The site on ribosomal RNA large subunit methyltransferase H poses a problem of mixed chemistry. A tryptophan and a patch of aliphatic side chains lie among glutamates, arginines and tyrosines, so a binder has to cover nonpolar surface without cutting polar groups off from both water and partners.

Target sequence: MKCRLIATGERAPSWVAQGFAEYQKRLSHWMPLELVEIEPGLRGKGRDAQRATDDEGRRVLAALPKNAYVVALDVPGRPLSSEQLAQRMEHWRGQGRDLALLIGGPEGHSAEVLKSASESWSIGPLTLPHMLVRLIVAEQLYRAAAMLANHPYHRA

Starting design, a 71-residue minibinder: QYSELERYVESLKRILDIILENMAPTFKSEKELEKFQKEIEKDMQKYLRREFGEDFTFKLEFDRFVRVRRR

Structure prediction before any mutation:
């Protein structure tokens, strides 16, 4: 199973990119992880955030692999413990489909993107710095994979 | 009473401490690890000022778990 992480936002800070690359490398044995960055919509004085979000949504949908199992990261989505995430990862792996994980812009996903998702995942109740989300997702995926492999990364 | 913003900042610190701890073995020296940590702290302090208008001192507390070099 390959995973395409489709994330709105470009030019992540170097430490974010470096951290992401390390977890991507560690995940390669269990689940190859590909980052696809989506150009953010225009925001600013007088600009409509809804239009920017809708533009981003169209670009996200265009980046989906064919026949993907689609999981959207969304604050009102389902919260998962590390153990529950590991169980979901096994379920996703059993689908025989490539996985697409979607990270929206600052205002979240368009309605069109949410309609395409098979499930929604919440990584927490708090709004996070937009570009940090991809690094946290990569860490969470690795933590869950390490639990499945009984690796000493995650300790109580 | 502890503010929601303070709880938010502490949650960010915990997440980033975990990441820094797990990145630590990838650095060749303690100096390189310190540079990486300071980049995080600088960016997070800038983010908090921009987002919440507060001058937080964002310091990660990783140093007690440092594993900076393998031979």
């Amino acid at each position: 199973m390959k995973c395409r992480l489709i994330a709105t936002g470009e030019r992540a800070p170097s430490w974010v990119a470096q951290g992401f690359a390390e977890y991507q490398k560690r995940l390669s044995h269990w689940m190859p992880l590909e980052l696809v960055e989506i150009e953010p919509g225009l925001r600013g004085k007088g600009r409509d955030a809804q239009r920017a979000t809708d533009d981003e949504g169209r670009r996200v949908l265009a980046a989906l692999p064919k026949n993907a199992y689609v999981v959207a990261l969304d604050v009102p989505g389902r919260p998962l413990s590390s153990e529950q995430l590991a169980q979901r990862m096994e379920h996703w792996r059993g689908q025989g489909r490539d996985l697409a994980l979607l990270i929206g812009g600052p205002e979240g996903h368009s309605a069109e993107v949410l309609k395409s998702a098979s499930e929604s995942w919440s990584i927490g109740p708090l709004t996070l710095p937009h570009m940090l989300v991809r690094l946290i997702v990569a860490e969470q995926l690795y933590r869950a994979a390490a639990m499945l492999a009984n690796h000493p990364y995650h300790r109580a | 009473q502890y503010s929601e913003l303070e709880r938010y900042v502490e949650s960010l610190k915990r997440i980033l401490d975990i990441i820094l701890e797990n990145m630590a073995p990838t650095f060749k020296s303690e100096k390189e690890l310190e540079k990486f940590q300071k980049e995080i702290e600088k960016d997070m302090q800038k983010y908090l000022r921009r987002e919440f208008g507060e001058d937080f001192t964002f310091k990660l507390e990783f140093d007690r778990f440092v594993r900076v070099r393998r031979r």

All structures and outcomes here are computational, predicted by a model rather than measured in an assay.

The binder starts with two helices at the interface. The first runs from Tyr8, on the target's Leu126 and Thr127, to Thr26, on the target's Glu22. The second gathers Phe36, Glu39, Ile40 and Asp43 around the target's Trp15. Each step is made from, and compared with, the best design so far, called the reference.

## Step 1: positions 40 and 43

Ile40Val + Asp43Glu is expected to be a much weaker binder than the starting design. Both new side chains still lie against the target's Trp15, but the longer Glu43 lacks the hydrogen bond that Asp43 makes to it. The binder's Leu16 also loses target Leu132. The missing bond is a plausible cause, though the smaller valine may contribute.

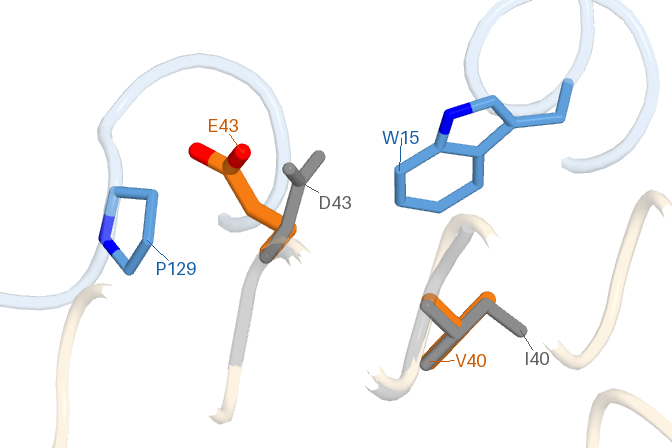
Ile40Val + Asp43Glu near target Trp15 and Pro129, with the old binder overlaid on the new pose, old side chains gray, new ones orange and target residues blue. Here and below, any dashes link polar atoms that lie close in one sampled model; some don't hold up in repeat predictions, and the text doesn't count them.

## Step 2: positions 22 and 44

With Asn22Gln + Met44Lys, the design is far less likely to bind, by the model. In the reference, Asn22 hydrogen-bonds to the target's Tyr153 and, through its backbone, to target Arg26, while Met44 grazes target Trp15 and Pro129. The variant cannot be placed reliably, so there are no new contacts to explain the loss.

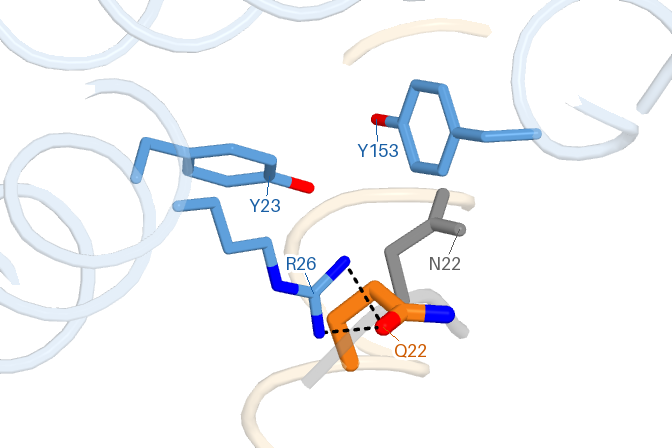
Asn22Gln beside target Tyr23, Arg26 and Tyr153.

## Step 3: position 18

Ile18Arg leaves predicted binding about unchanged and is not kept. On the first helix, isoleucine only brushes the target's Glu139, Arg143 and Tyr153. Arginine forms a salt bridge with that glutamate but also approaches the target's positive Arg143, so attraction and repulsion may cancel.

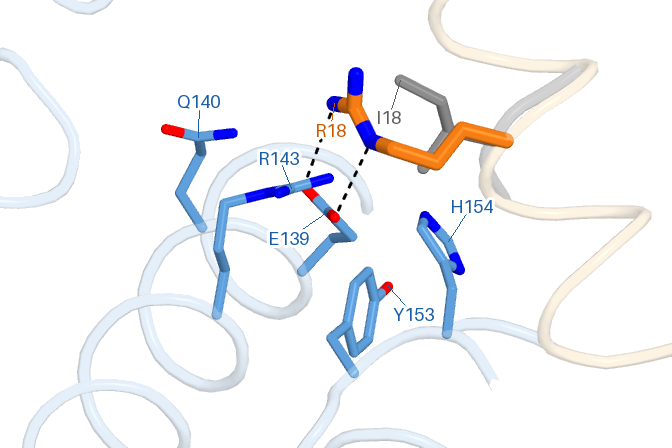
Ile18Arg among target Glu139, Arg143 and Tyr153.

## Step 4: positions 16 and 39

Leu16Phe + Glu39Asp is expected to bind about as well as the reference, which stays. Phe16 meets the target's Trp15 and Leu132 as leucine does, and the shorter acid at 39 still reaches that tryptophan. Both appear to do the same jobs as before.

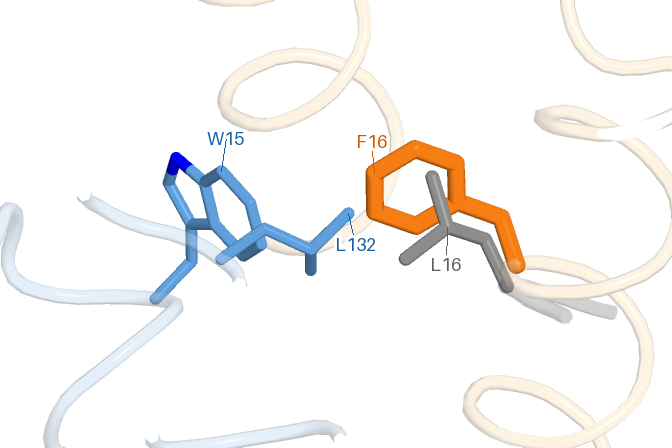
Leu16Phe with target Trp15 and Leu132.

## Step 5: positions 36 and 37

Phe36Tyr + Gln37Lys is expected to be a stronger binder and becomes the reference. Tyr36, on the second helix, keeps the ring against the target's Trp15 and Gln18 and adds a hydrogen bond to the tryptophan's backbone. Position 37 has no lasting target contact before or after. The new hydroxyl is the likelier cause, although neither replacement is tested alone. The first helix also adjusts: Leu12, Ile18 and Ile19 gain target Leu128, Tyr153 and Glu139 respectively, while Ile15 loosens from target Ile136.

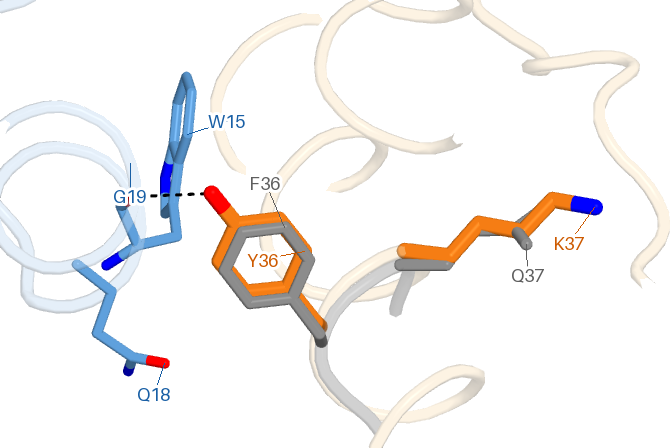
Phe36Tyr + Gln37Lys with target Trp15, Gln18 and Gly19.

## Step 6: positions 15 and 27

By the model, Ile15Val + Phe27Glu makes binding much less likely. Val15 touches the target's Leu135, Ile136 and Glu139, where isoleucine only skims Ile136, but the binder now sits differently, so these are not simple gains. In the binder's loop, Glu27 loses phenylalanine's faint contact with target Gln18. Exchanging a ring for a charge may unsettle the turn between the helices.

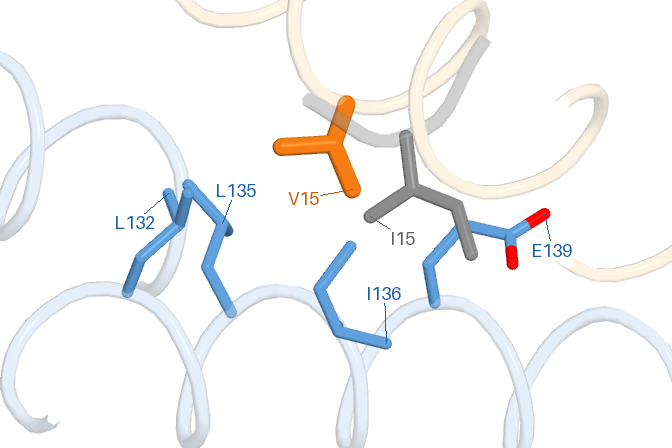
Ile15Val near target Leu132, Leu135, Ile136 and Glu139, with the old binder overlaid on the new pose.

## Step 7: positions 18 and 23

Ile18Val + Met23Ser is expected to give a far weaker binder. Met23 spreads over the target's Gln18, Gly19 and Glu22, whereas serine hardly reaches the glutamine. Val18 trades target Tyr153 for target Tyr23, the pose shifts, and the binder's Leu12 and Ile19 lose contacts. Removing methionine's nonpolar bulk probably accounts for part of this.

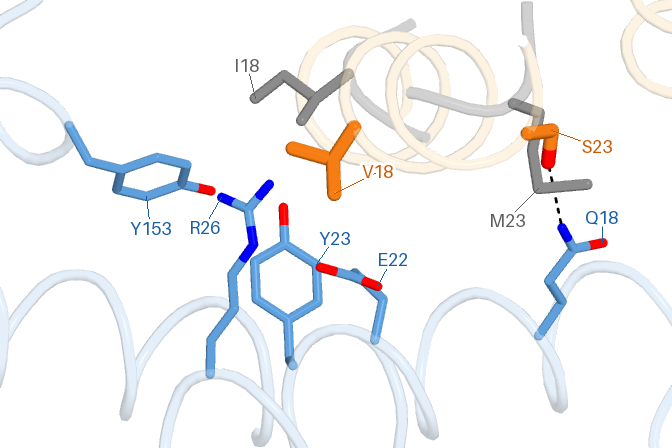
Ile18Val + Met23Ser near target Gln18, Glu22, Tyr23 and Tyr153, with the old binder overlaid on the new pose.

## Step 8: position 22

Asn22Gly is more likely to bind, by the model, and is carried forward. In the outgoing reference, the asparagine side chain leans on the target's Tyr23 and Tyr153 and hydrogen-bonds to its Arg26. Glycine keeps only the backbone hydrogen bond to that arginine. Elsewhere, Ile15 regains target Ile136 and Met44 settles on target Trp15, while the binder's Leu12, Ile18 and Ile19 give up some packing. Removing the side chain may relieve crowding, though the contacts alone do not explain the gain.

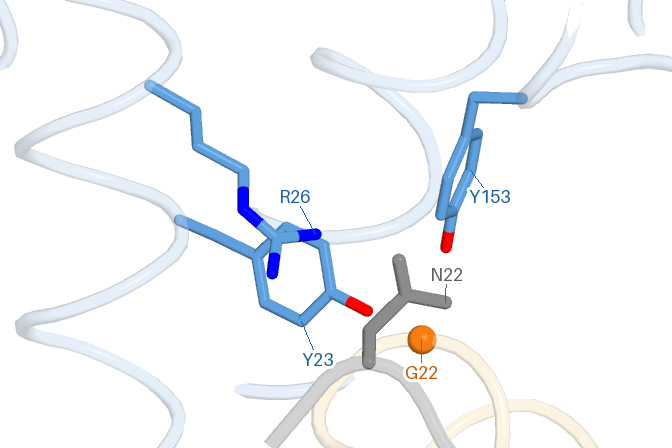
Asn22Gly beside target Tyr23, Arg26 and Tyr153.

## Step 9: positions 23 and 42

Met23Leu + Lys42Arg is about as likely to bind as the reference, by the model, and is set aside. Leucine keeps the target's Gly19, Glu22 and Tyr23 but loses its Gln18, apparently covering enough of the same surface. Neither side chain at 42 engages the target steadily.

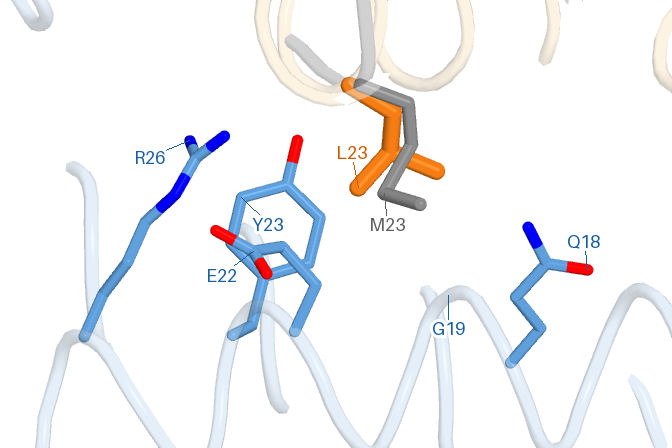
Met23Leu with target Gln18, Gly19, Glu22 and Tyr23.

## Step 10: position 9

Val9Thr makes no appreciable difference to expected binding, so valine stays. Neither residue holds a target contact from this first-helix position, which may be why the added polarity is tolerated.

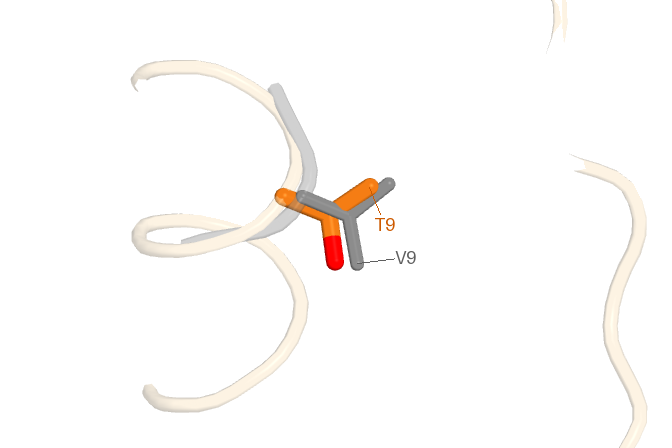
Val9Thr, with no target residue near enough to draw.

## Step 11: positions 25 and 40

Pro25Leu + Ile40Phe leaves the design much less likely to bind, by the model. Pro25 has no stable target contact, while Ile40 rests on the target's Trp15. No dependable pose emerges for the variant, so the cause is uncertain. Phenylalanine might crowd the tryptophan, or losing proline might reshape the end of the first helix.

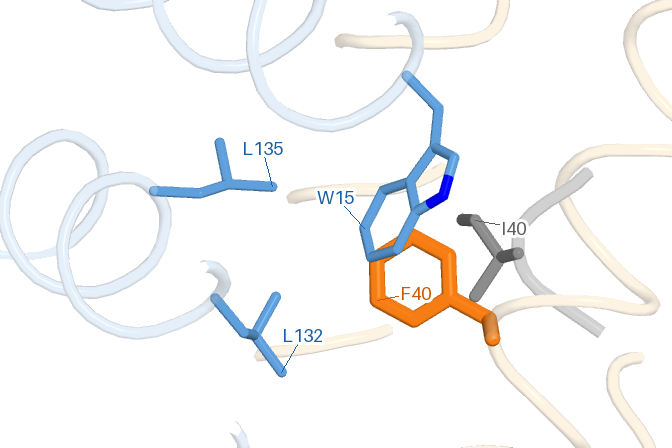
Ile40Phe with target Trp15, Leu132 and Leu135.

## Step 12: positions 4 and 23

Glu4Pro + Met23Leu is expected to be neither a stronger nor a weaker binder, and the reference holds. Leucine again retains methionine's partners except target Gln18. Position 4 stays off the interface, and proline is generally easier to accommodate near the start of a helix.

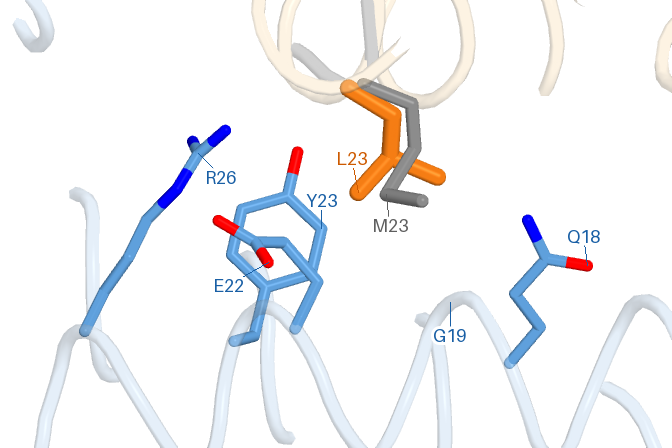
Met23Leu near target Gln18, Gly19, Glu22 and Tyr23.

## Step 13: position 23

Met23Leu alone also leaves expected binding level and is not adopted. Leucine covers the target's Gly19, Glu22 and Tyr23, and the binder's Tyr8 gains packing against target Thr127. Methionine's reach to target Gln18 seems dispensable.

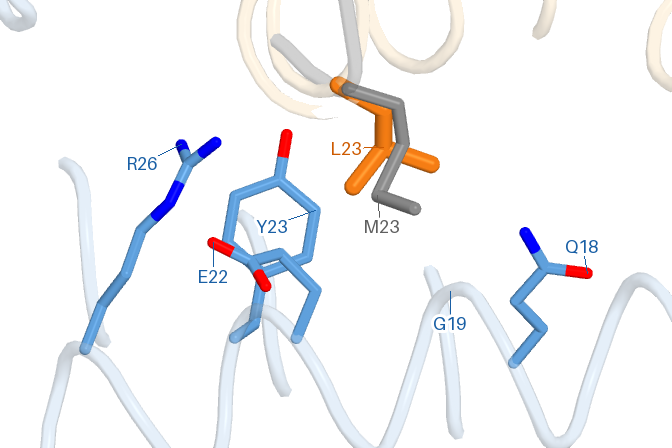
Met23Leu alongside target Gln18, Gly19, Glu22, Tyr23 and Arg26.

## Step 14: positions 19 and 44

Ile19Trp + Met44Leu is expected to be a weaker binder. Trp19 keeps isoleucine's partners, target Leu135 and Glu139, adds target Gly19, Tyr23 and Ile136, and hydrogen-bonds to the backbone of that Leu135. However, Leu16 loses target Trp15, Met23 loses target Gln18, and Leu44 lacks methionine's contact with target Pro129. The large ring may win its contacts at its neighbours' expense, though position 44 could share the blame.

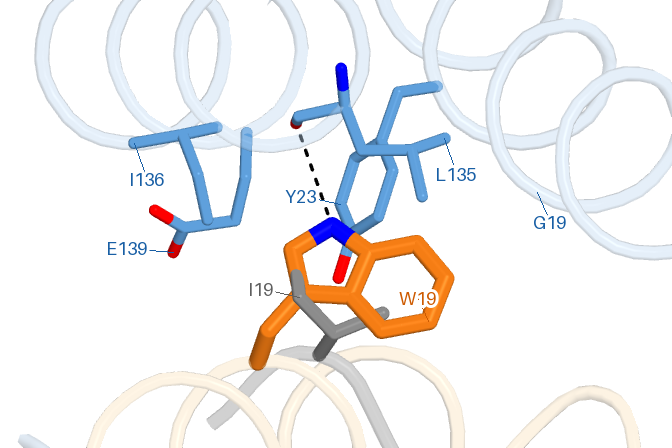
Ile19Trp among target Gly19, Tyr23, Leu135, Ile136 and Glu139.

## Step 15: position 23

With Met23Ala, a much weaker binder is expected. Alanine's backbone hydrogen-bonds to the target's Tyr23, but the packing across target Gln18, Gly19, Glu22 and Tyr23 is gone. Since leucine is tolerated, this single replacement suggests that the position needs nonpolar bulk, plausibly to fill the space over the target's glycine.

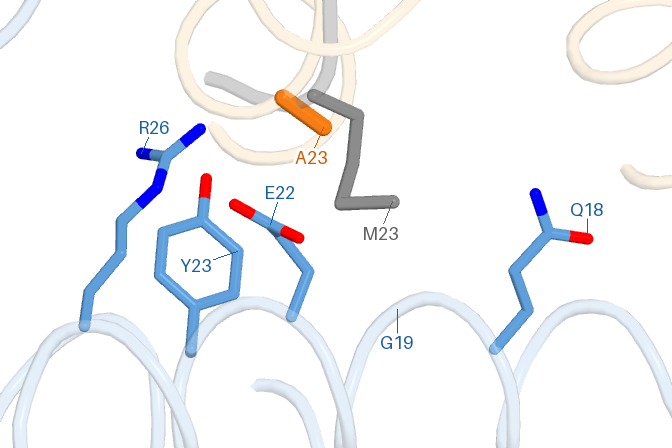
Met23Ala opposite target Gln18, Gly19, Glu22 and Tyr23.

## Step 16: position 26

By the model, Thr26Ala is about equally likely to bind, and threonine remains. Alanine still touches the target's Glu22, so the hydroxyl appears to add little at this end of the first helix. Met23 loses target Gln18 with no evident cost.

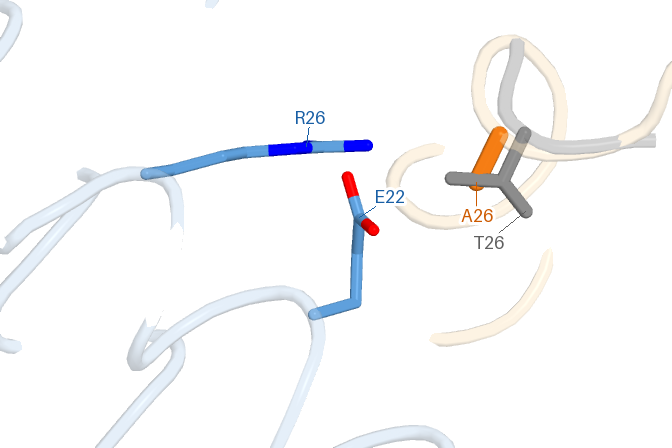
Thr26Ala beside target Glu22 and Arg26.

## Step 17: positions 15 and 23

Ile15Asp + Met23Trp is less likely to bind, by the model. Trp23 keeps methionine's partners, reaches target Trp15 and bonds through its backbone to target Tyr23. Asp15, however, almost loses the target's Ile136, and Tyr36's hydrogen bond moves from the backbone of target Trp15 to target Gln18. Either a charge beside nonpolar surface or disturbance by the larger ring could be responsible.

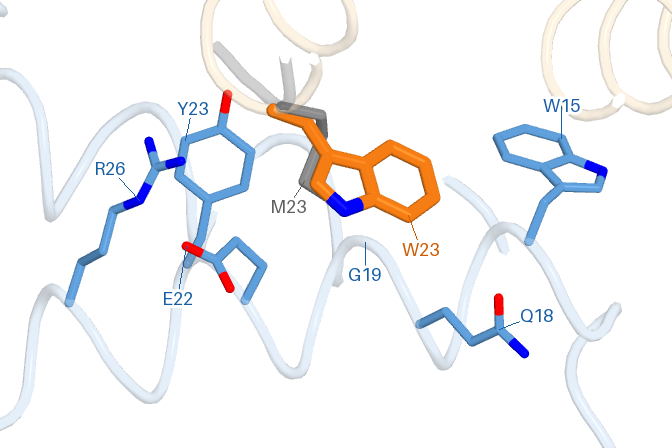
Met23Trp with target Trp15, Gln18, Gly19, Glu22 and Tyr23.

## Step 18: positions 11 and 12

Ser11Asn + Leu12Phe is expected to yield a weaker binder. Phe12 lies firmly on the target's Leu128, Pro129 and Leu132, which leucine only brushes. Yet Asn11 loses serine's contact with target Leu126, and Met44 loses target Pro129. The larger pair may fit this target loop less well.

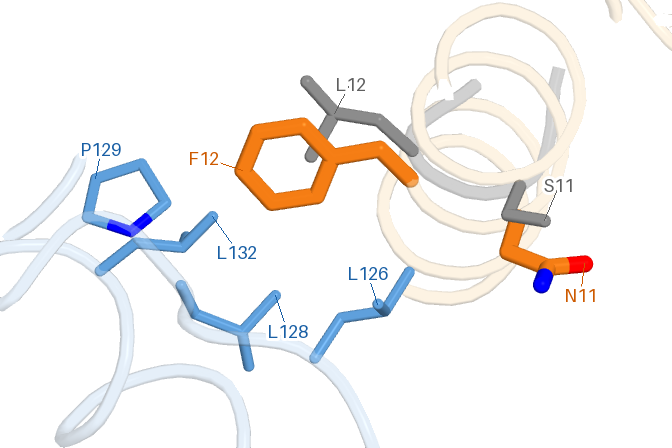
Ser11Asn + Leu12Phe near target Leu126, Leu128, Pro129 and Leu132.

## The resulting design

The best design is the reference from step 8, carrying Asn22Gly + Phe36Tyr + Gln37Lys. It is expected to be a stronger binder than the start, and its interface is predicted with confidence.

Final sequence: QYSELERYVESLKRILDIILEGMAPTFKSEKELEKYKKEIEKDMQKYLRREFGEDFTFKLEFDRFVRVRRR

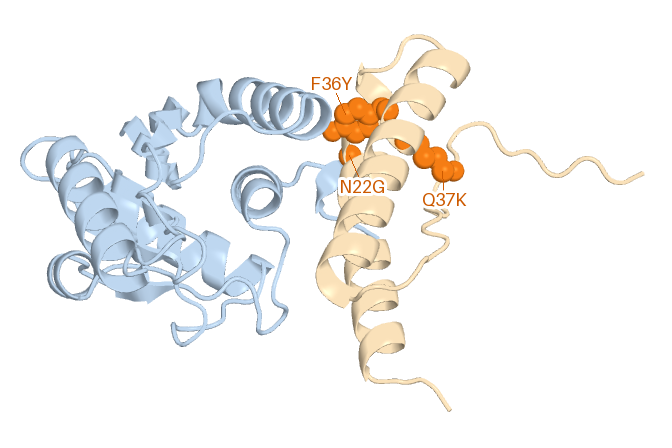
The final complex, with the target pale blue, the binder pale orange and side chains that differ from the start as orange spheres.

The predictions favor a binder that surrounds the target's Trp15, here with Leu16, Tyr36, Glu39, Ile40, Asp43 and Met44. They favor hydrogen bonds within that packing, from tyrosine at 36 and aspartate at 43, although the evidence for each comes from paired replacements.

On the first helix, the clearest preferences are glycine at 22, next to the target's Arg26, and a medium-sized nonpolar side chain at 23, either methionine or leucine. Isoleucines at 15 and 19 cover target Ile136 and Leu135. Tyr8 and Ser11, with Tyr47 from the second helix, hold the target's loop from Leu126 to Pro129. Binder positions 4, 9, 16, 26, 39 and 42 tolerate the replacements tried, without predicted gain.

The predictions argue against a small side chain at 23. Less directly, they warn against charge at 15 or 27, a change of size at 40, and large rings at 12 or 19. Extra contacts alone are a poor guide here, since several designs that add them lose others nearby and are expected to be weaker binders.